Biochemist: Which surface of the target, a 4a-hydroxytetrahydrobiopterin dehydratase from Chloroflexota, does this nanobody cover? Each chain is numbered sequentially, with no antibody scheme.

Target: MNPLRNQTCTPIDESTNPLSESEIAELQSNAPHWEVETENNVKHLKRQFAFPDFSGAAAFANAVAEQANTQKHHPRLIIEPGLVLVDWWTKDIGGLHRNDFIMAVYTDDIYARWDLISGEKDEVEEASDESFPASDPPAW

Starting nanobody: QVQLQESGGGLVQAGGSLRLSCAASGSIISGMPMGWYRQAPGKQREFVAISGGGTTRYAGSVKGRFTISRDNAKNTVYLQMNSLEPEDTAVYYCNVLQGGEEYWGQGTQVTVSA

Folding the sequences together gives this model.
């Protein structure tokens, strides 16, 4: 059970501190496919998502953007043929916040359904549904 | 927790129409992809339609006959089923994936008679 699964983003004021290393480690266990990277001394939460073509990548990025608007918390999105990089962080505090992990979980949920949305029509069988996840290309 | 409740099933003659509804309640996050699946007797559950992220997609067997729509303010999705055929007979289930967990309704029976 993912403890972040039903949570929504909360407002942040500029006095809020970024998450500590131990807080990040705890929350990251709920978003295990995401990586923490440091850019210009700011921690970011990033994941790359694979798609069969550019149209699927763009549709996924738009779905993430719509949810970001709903939650009033926005990522950097980089869209390439077959790939979307999603990058969450909280600009106002210069680091990571619980909201970034909540949005990572939402992003994963959207992607988990995107195989059904973005691909060609398929016969759906339960065994095939469970073997996917090639959320990462083999060249990783 | 998320609860899903389907309604609108029933008995209809071939060529007829039905409109299914699925209301989500509880801790549902507005705008998350929601879909319809069906299971006929003796068969595996199969995908029918999904709505989310400004897009819709249909199984080929229903494309052009079924239309999915949604009302995010009510957290409700609809399935308009036209030109029904006996092979559309099944229990229809609503589904959402949220927080890595799948939530399913109890299903609503659709029966299409010749």
């Amino acid at each position: 059970m993912n403890p972040l699964r039903n949570q929504t983003c909360t407002p942040i004021d500029e006095s809020t501190n970024p998450l500590s290393e131990s807080e990040i480690a705890e929350l990251q266990s709920n978003a295990p496919h995401w990586e923490v990277e440091t850019e210009n001394n700011v921690k970011h939460l990033k994941r790359q998502f694979a798609f069969p073509d550019f149209s699927g990548a763009a549709a996924f990025a738009n779905a993430v953007a719509e949810q970001a608007n709903t939650q009033k918390h926005h990522p950097r999105l980089i869209i390439e043929p077959g790939l979307v990089l999603v990058d969450w962080w909280t600009k106002d505090i210069g680091g990571l916040h619980r909201n970034d992990f909540i949005m990572a979980v939402y992003t994963d949920d959207i992607y988990a359904r995107w195989d059904l949305i973005s691909g060609e029509k398929d016969e759906v069988e339960e065994a095939s549904d469970e073997s996917f996840p090639a959320s990462d290309p083999p060249a990783w | 927790q998320v609860q899903l409740q389907e309604s609108g099933g029933g008995l209809v003659q071939a060529g007829g129409s039905l409109r299914l509804s699925c209301a989500a309640s509880g801790s549902i996050i507005s705008g998350m992809p929601m879909g319809w699946y069906r299971q006929a007797p003796g068969k595996q559950r199969e995908f029918v339609a999904i709505s989310g992220g400004g897009t819709t997609r249909y199984a080929g067997s229903v494309k052009g006959r079924f239309t999915i729509s949604r009302d995010n303010a009510k957290n409700t999705v609809y399935l308009q089923m036209n030109s029904l055929e006996p092979e559309d007979t099944a229990v229809y289930y609503c589904n959402v994936l949220q927080g890595g967990e799948e939530y399913w309704g109890q299903g609503t029976q659709v029966t299409v008679s010749a």

Structural biologist: It covers a helical face around target Q67 and Y106 to I117, plus the N-terminal loop at R5 and N6. All structures and binding outcomes here are computed predictions, not measurements. Mutations are always in the binder, and the partners they contact are the target's. Each variant is compared with the baseline, the best design so far.

Biochemist: Take S30->Q, R57->W and N95->Q together. S30's backbone hydrogen-bonds to Q67, R57 rests on I117 and bonds to G119's backbone, and N95 bonds to R113. What happens?

Structural biologist: The calculation disfavors this variant, and the starting design stays. No reliable pose emerges, so the contacts cannot tell us which mutation is responsible.

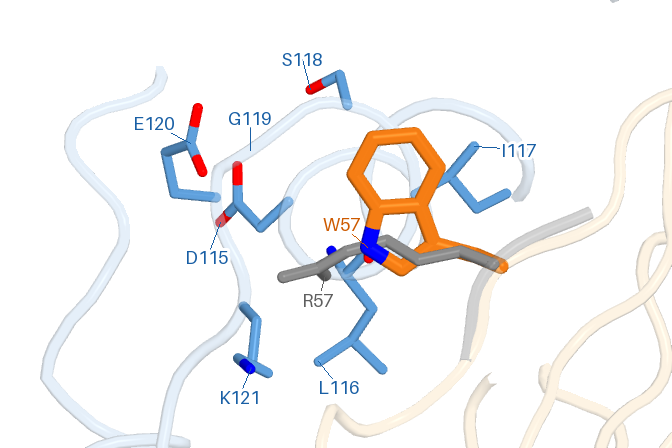
R57->W is overlaid on the earlier pose near target I117 and G119, with the old side chain gray, the new one orange and target residues blue. In every panel, a dashed line is a polar contact in that particular model; the text goes by what most predictions agree on, which may be fewer bonds.

Biochemist: What about S27->L, S30->N and Y103->W? S27 lies against N6, S30 has that bond to Q67, and Y103 grazes R5 and N6.

Structural biologist: The modelled interface improves greatly, making this the baseline. The binder shifts, and N30 keeps the Q67 bond, packs against E66 and T70, and hydrogen-bonds to T70. L27 only brushes N6 and Y106, while W103 has no steady partner. The backbones of binder G26, I28 and G31 gain bonds to N6, Q67 and E66, respectively, although I29, R57 and L97 lose some packing. Better seating of CDR1 may explain the gain, but no mutation is isolated.

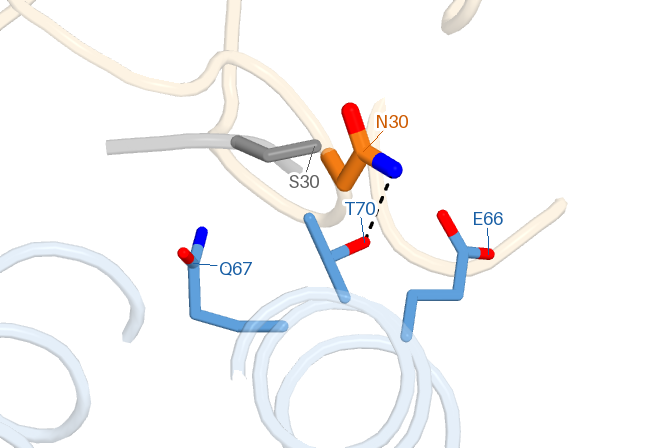
S30->N is shown by target E66, Q67 and T70, with the old binder overlaid on the new pose.

Biochemist: In CDR1, P33 nestles among I110, R113, W114 and I117. How does P33->W fare?

Structural biologist: It is strongly disfavored, and the binder cannot be placed with confidence. Tryptophan is probably too bulky for a space that proline already fills.

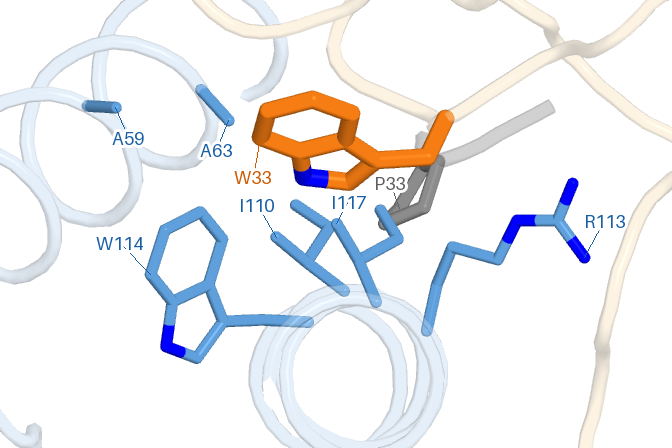
P33->W is shown among target I110, R113, W114 and I117.

Biochemist: And G26->D, where the glycine backbone bonds to N6?

Structural biologist: The calculation is indifferent, so glycine stays. D26 only skims N6, suggesting that this hydrogen bond is dispensable.

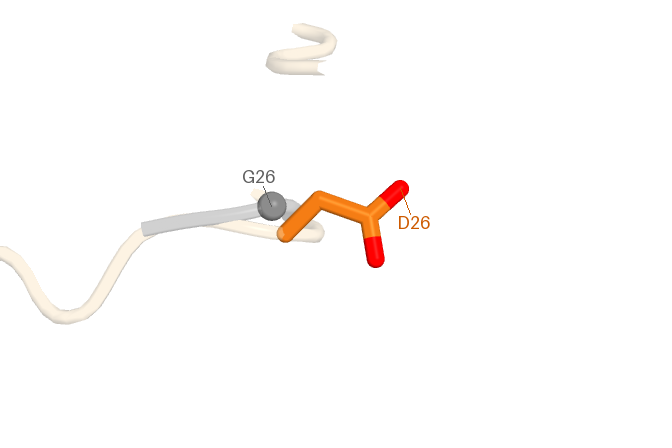
G26->D is shown with the old binder overlaid on the new pose and no target residue close enough to draw.

Biochemist: Suppose T55->I, N95->K and L97->V come together. T55 contacts I117, N95 bonds to R113, and L97 leans on A112 and R113.

Structural biologist: The modelled interface deteriorates sharply, leaving no dependable pose. Lysine beside target R113 could cause charge repulsion, though either other mutation might contribute.

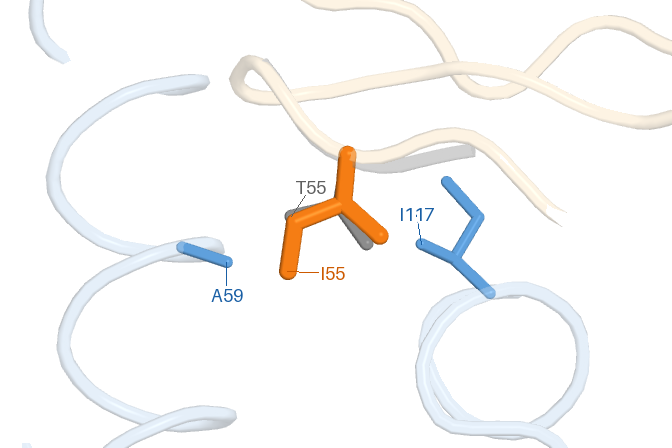
T55->I is shown near target A59 and I117.

Biochemist: I28 packs against Q67 and T70, and its backbone bonds to Q67. What does I28->A do?

Structural biologist: It is favored by the calculation and joins the baseline. A28 keeps the backbone bond as the pose shifts. Binder L27 and M32 settle against Y106, and Q98 bonds to N6's backbone. In exchange, binder G26 loses its bond to N6, M32 its packing on D109, and P33 its packing on W114. A smaller side chain may let the loop sit more comfortably.

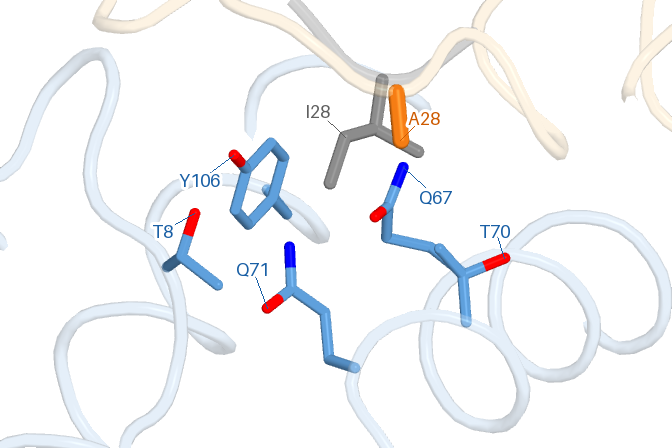
I28->A is shown near target Q67, T70 and Y106.

Biochemist: How about N30->T, G99->Y and E101->D? N30 engages E66 and T70, G99's backbone bonds to D109, and E101 touches M1.

Structural biologist: That combination is heavily disfavored and yields no trustworthy pose. Tyrosine might crowd CDR3 where it approaches target D109, but the mutations cannot be judged separately.

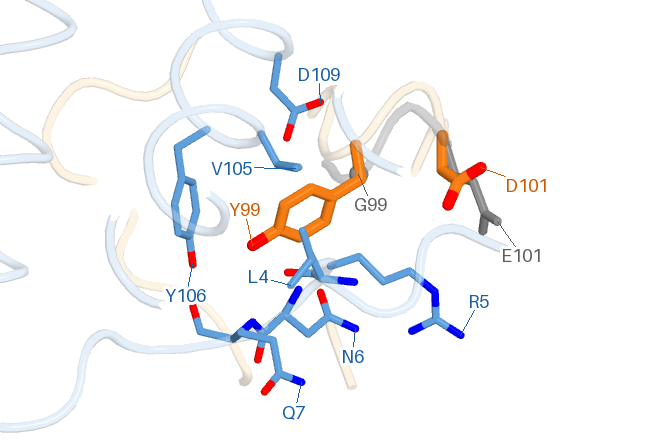
G99->Y and E101->D are overlaid on the earlier pose near target R5, Y106 and D109.

Biochemist: In CDR2, G53 makes glancing contact with A59, N62, A63, E66 and W114. What comes of G53->L?

Structural biologist: A large improvement in the modelled interface, and a new baseline. L53 packs against A59, F60, W114 and I117, apparently filling a hydrophobic pocket that glycine leaves empty. Elsewhere, binder V2 gains a backbone bond to N6, A28 meets T70, and W103 meets N6.

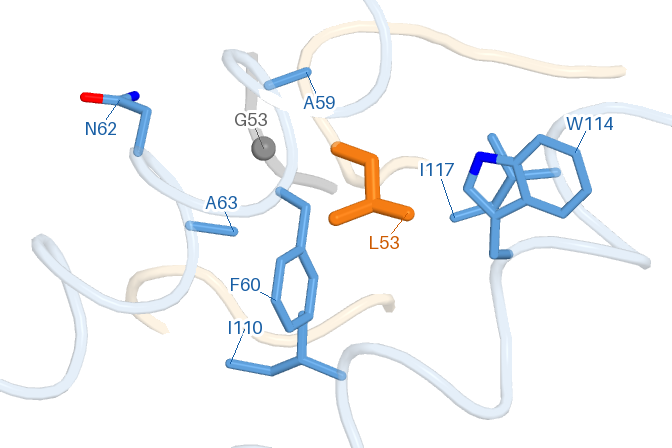
G53->L is shown among target A59, F60, W114 and I117.

Biochemist: Its neighbour G52 just brushes I117. How is G52->V received?

Structural biologist: The calculation strongly disfavors it and finds no convincing pose. This position may need glycine's small size or its backbone freedom.

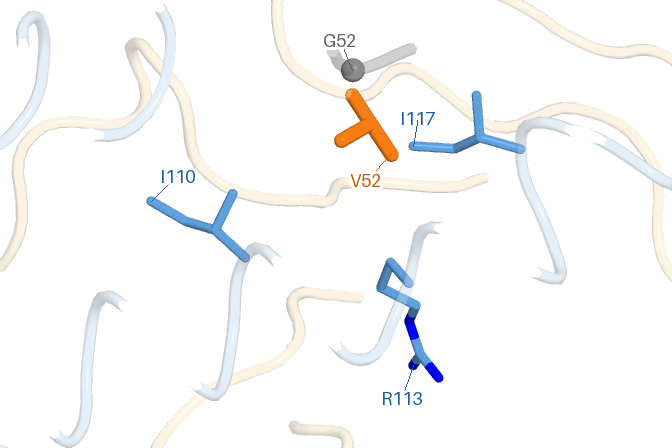
G52->V is overlaid on the earlier pose near target I110, R113 and I117.

Biochemist: In CDR3, L97 now rests against D109. What about L97->M?

Structural biologist: The modelled interface deteriorates. M97 reaches both D109 and A112, and binder R57 gains a salt bridge to D122, but A28 loses its packing on T70 and Q98 on Y106. Those losses may outweigh the additions, though the contacts give no clear explanation.

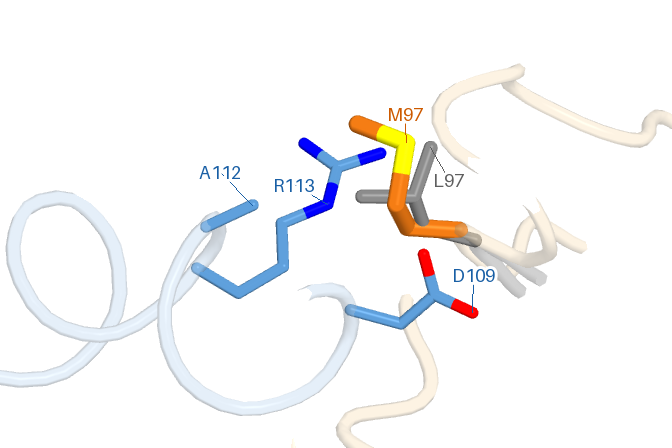
L97->M is shown beside target D109, A112 and R113.

Biochemist: R57 in CDR2 currently bonds to L116's backbone and lies across I117 and G119. What follows from R57->N?

Structural biologist: Essentially no change, so arginine remains. N57 preserves the L116 bond and I117 packing, while binder L53 gains A63 and N30 loses its T70 bond. The positive charge seems unnecessary here.

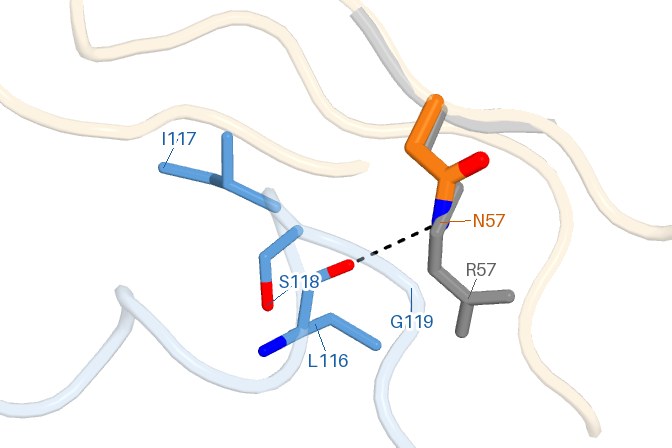
R57->N is shown beside target L116, I117 and G119.

Biochemist: And L53->V, given leucine's contacts with A59, F60, W114 and I117?

Structural biologist: Valine is disfavored. It sits against N62, A63 and E66 instead, and the contacts that binder V2, A28 and W103 gain with leucine disappear. It is probably too short to reach into the pocket.

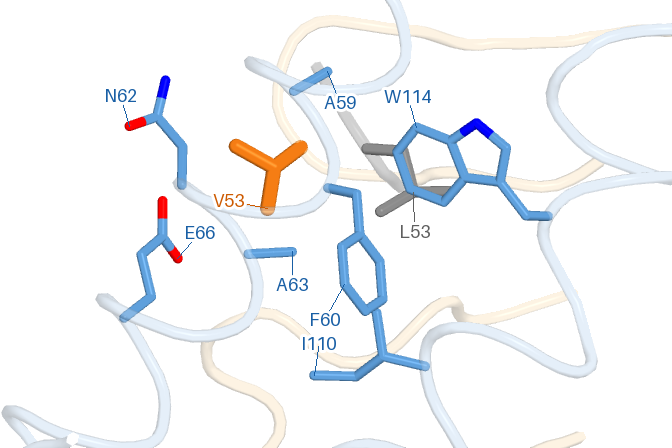
L53->V is shown near target A59, F60, N62, A63, E66 and W114.

Biochemist: G99 holds D109 through its backbone. What does G99->Q do on its own?

Structural biologist: The modelled interface deteriorates markedly. Q99 keeps that bond, adds bonds to N2 and L4's backbone, and packs against L4 and V105. The pose shifts, with binder A28 bonding to Y106 and Q98 to Q7, while V2 loses its N6 bond, A28 its T70 packing and F47 its L116 packing. I infer that accommodating a side chain here displaces the binder, despite the new local contacts.

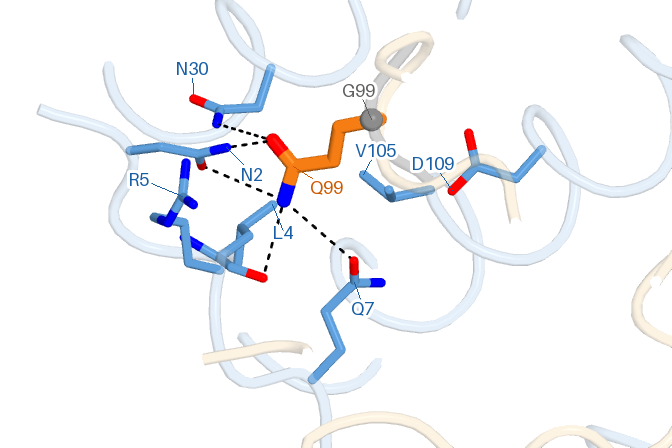
G99->Q is shown near target N2, L4, V105 and D109, with the old binder overlaid on the new pose.

Biochemist: Consider L27->F, L53->P and R57->Y. L27 touches Y106, L53 occupies its pocket, and R57 engages L116, I117 and G119.

Structural biologist: Together they are strongly disfavored. In a shifted pose, F27 still meets Y106, P53 contacts A63, W114 and I117 but not A59 or F60, and Y57 moves to E125 and F132. Binder M32, F47 and T55 find new packing, but F47 leaves L116, Q98 leaves Y106, and V2 loses its N6 bond. Poorer pocket filling and the lost L116 bond are both plausible causes.

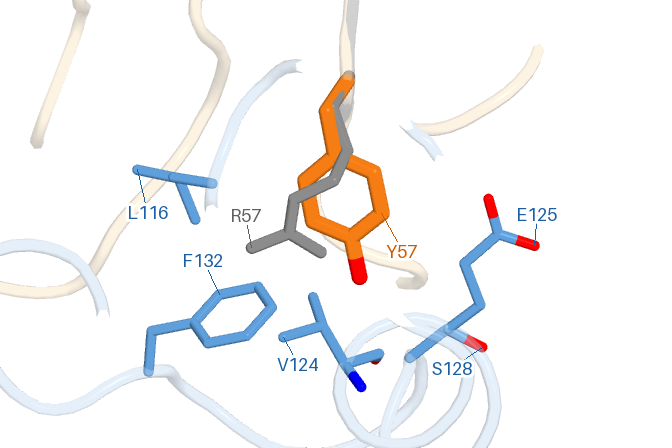
R57->Y is shown near target L116, E125 and F132, with the old binder overlaid on the new pose.

Biochemist: W103 lies against R5 and N6. What if W103->Y restores the original residue?

Structural biologist: The result is about level, and tryptophan stays. Y103 hydrogen-bonds to both partners, while binder E101 loses its salt bridge to R5. Either aromatic seems to serve, hinting that the earlier joint gain owes more to the CDR1 mutations.

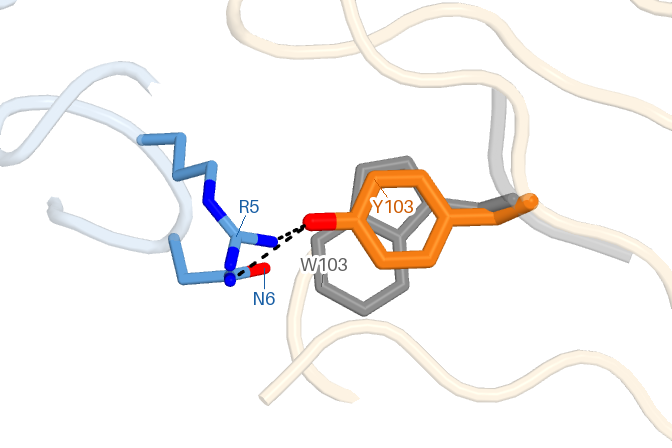
W103->Y is shown beside target R5 and N6.

Biochemist: How about L27->M, where leucine leans on Y106?

Structural biologist: It is neither favored nor disfavored, so leucine is kept. M27 scarcely reaches Y106, suggesting that close packing here matters little.

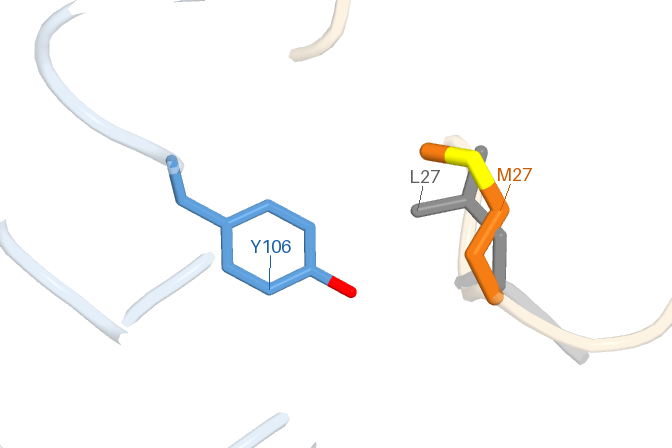
L27->M is shown beside target Y106.

Biochemist: And R57->I, replacing the arginine that bonds to L116's backbone and covers I117 and G119?

Structural biologist: The calculation disfavors it. I57 retains only the I117 packing. Since asparagine keeps the hydrogen bond and is tolerated, isoleucine's lack of a side-chain donor is the likely problem.

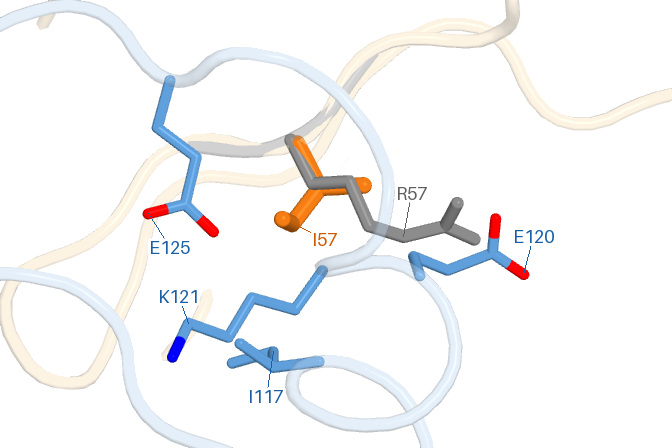
R57->I is shown near target I117, E120 and K121, with the old binder overlaid on the new pose.

Biochemist: Which design comes out best overall?

Structural biologist: The one carrying S27->L, I28->A, S30->N, G53->L and Y103->W. It is strongly favored over the start, and its interface is predicted with confidence.

Final nanobody: QVQLQESGGGLVQAGGSLRLSCAASGLAINGMPMGWYRQAPGKQREFVAISGLGTTRYAGSVKGRFTISRDNAKNTVYLQMNSLEPEDTAVYYCNVLQGGEEWWGQGTQVTVSA

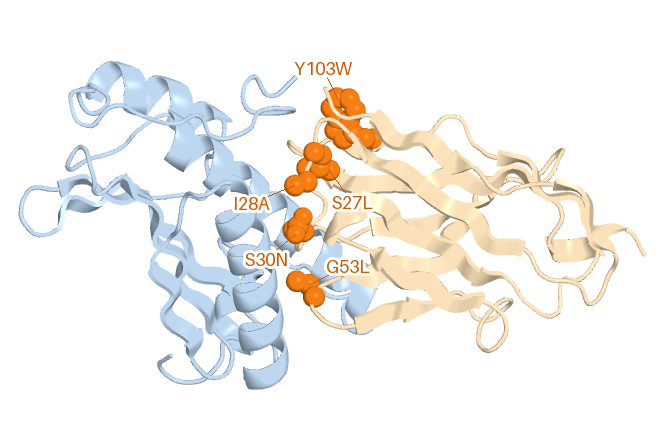
The final complex is shown with the target pale blue, the binder pale orange and the side chains that differ from the start as orange spheres.

Biochemist: So what does this target want from a binder?

Structural biologist: The predictions favor a hydrophobic side chain at binder position 53 with leucine's reach, filling the pocket of target A59, F60, W114 and I117. In CDR1 they favor a small residue at 28 and backbone bonds to target E66 and Q67, with binder N30 supplying a polar contact to T70. Position 57 suits a hydrogen-bond donor for target L116's backbone. In CDR3, the favored design holds target D109 through the backbones of G99 and G100, and target R113 through N95 and a salt bridge from E102.

Binder positions 26, 27 and 103 show some tolerance. The predictions argue against adding bulk at binder P33, G52 or G99, shortening L53, or using methionine at 97 or isoleucine at 57. Extra local contacts appear to be a poor trade when they disturb the rest of the modelled interface.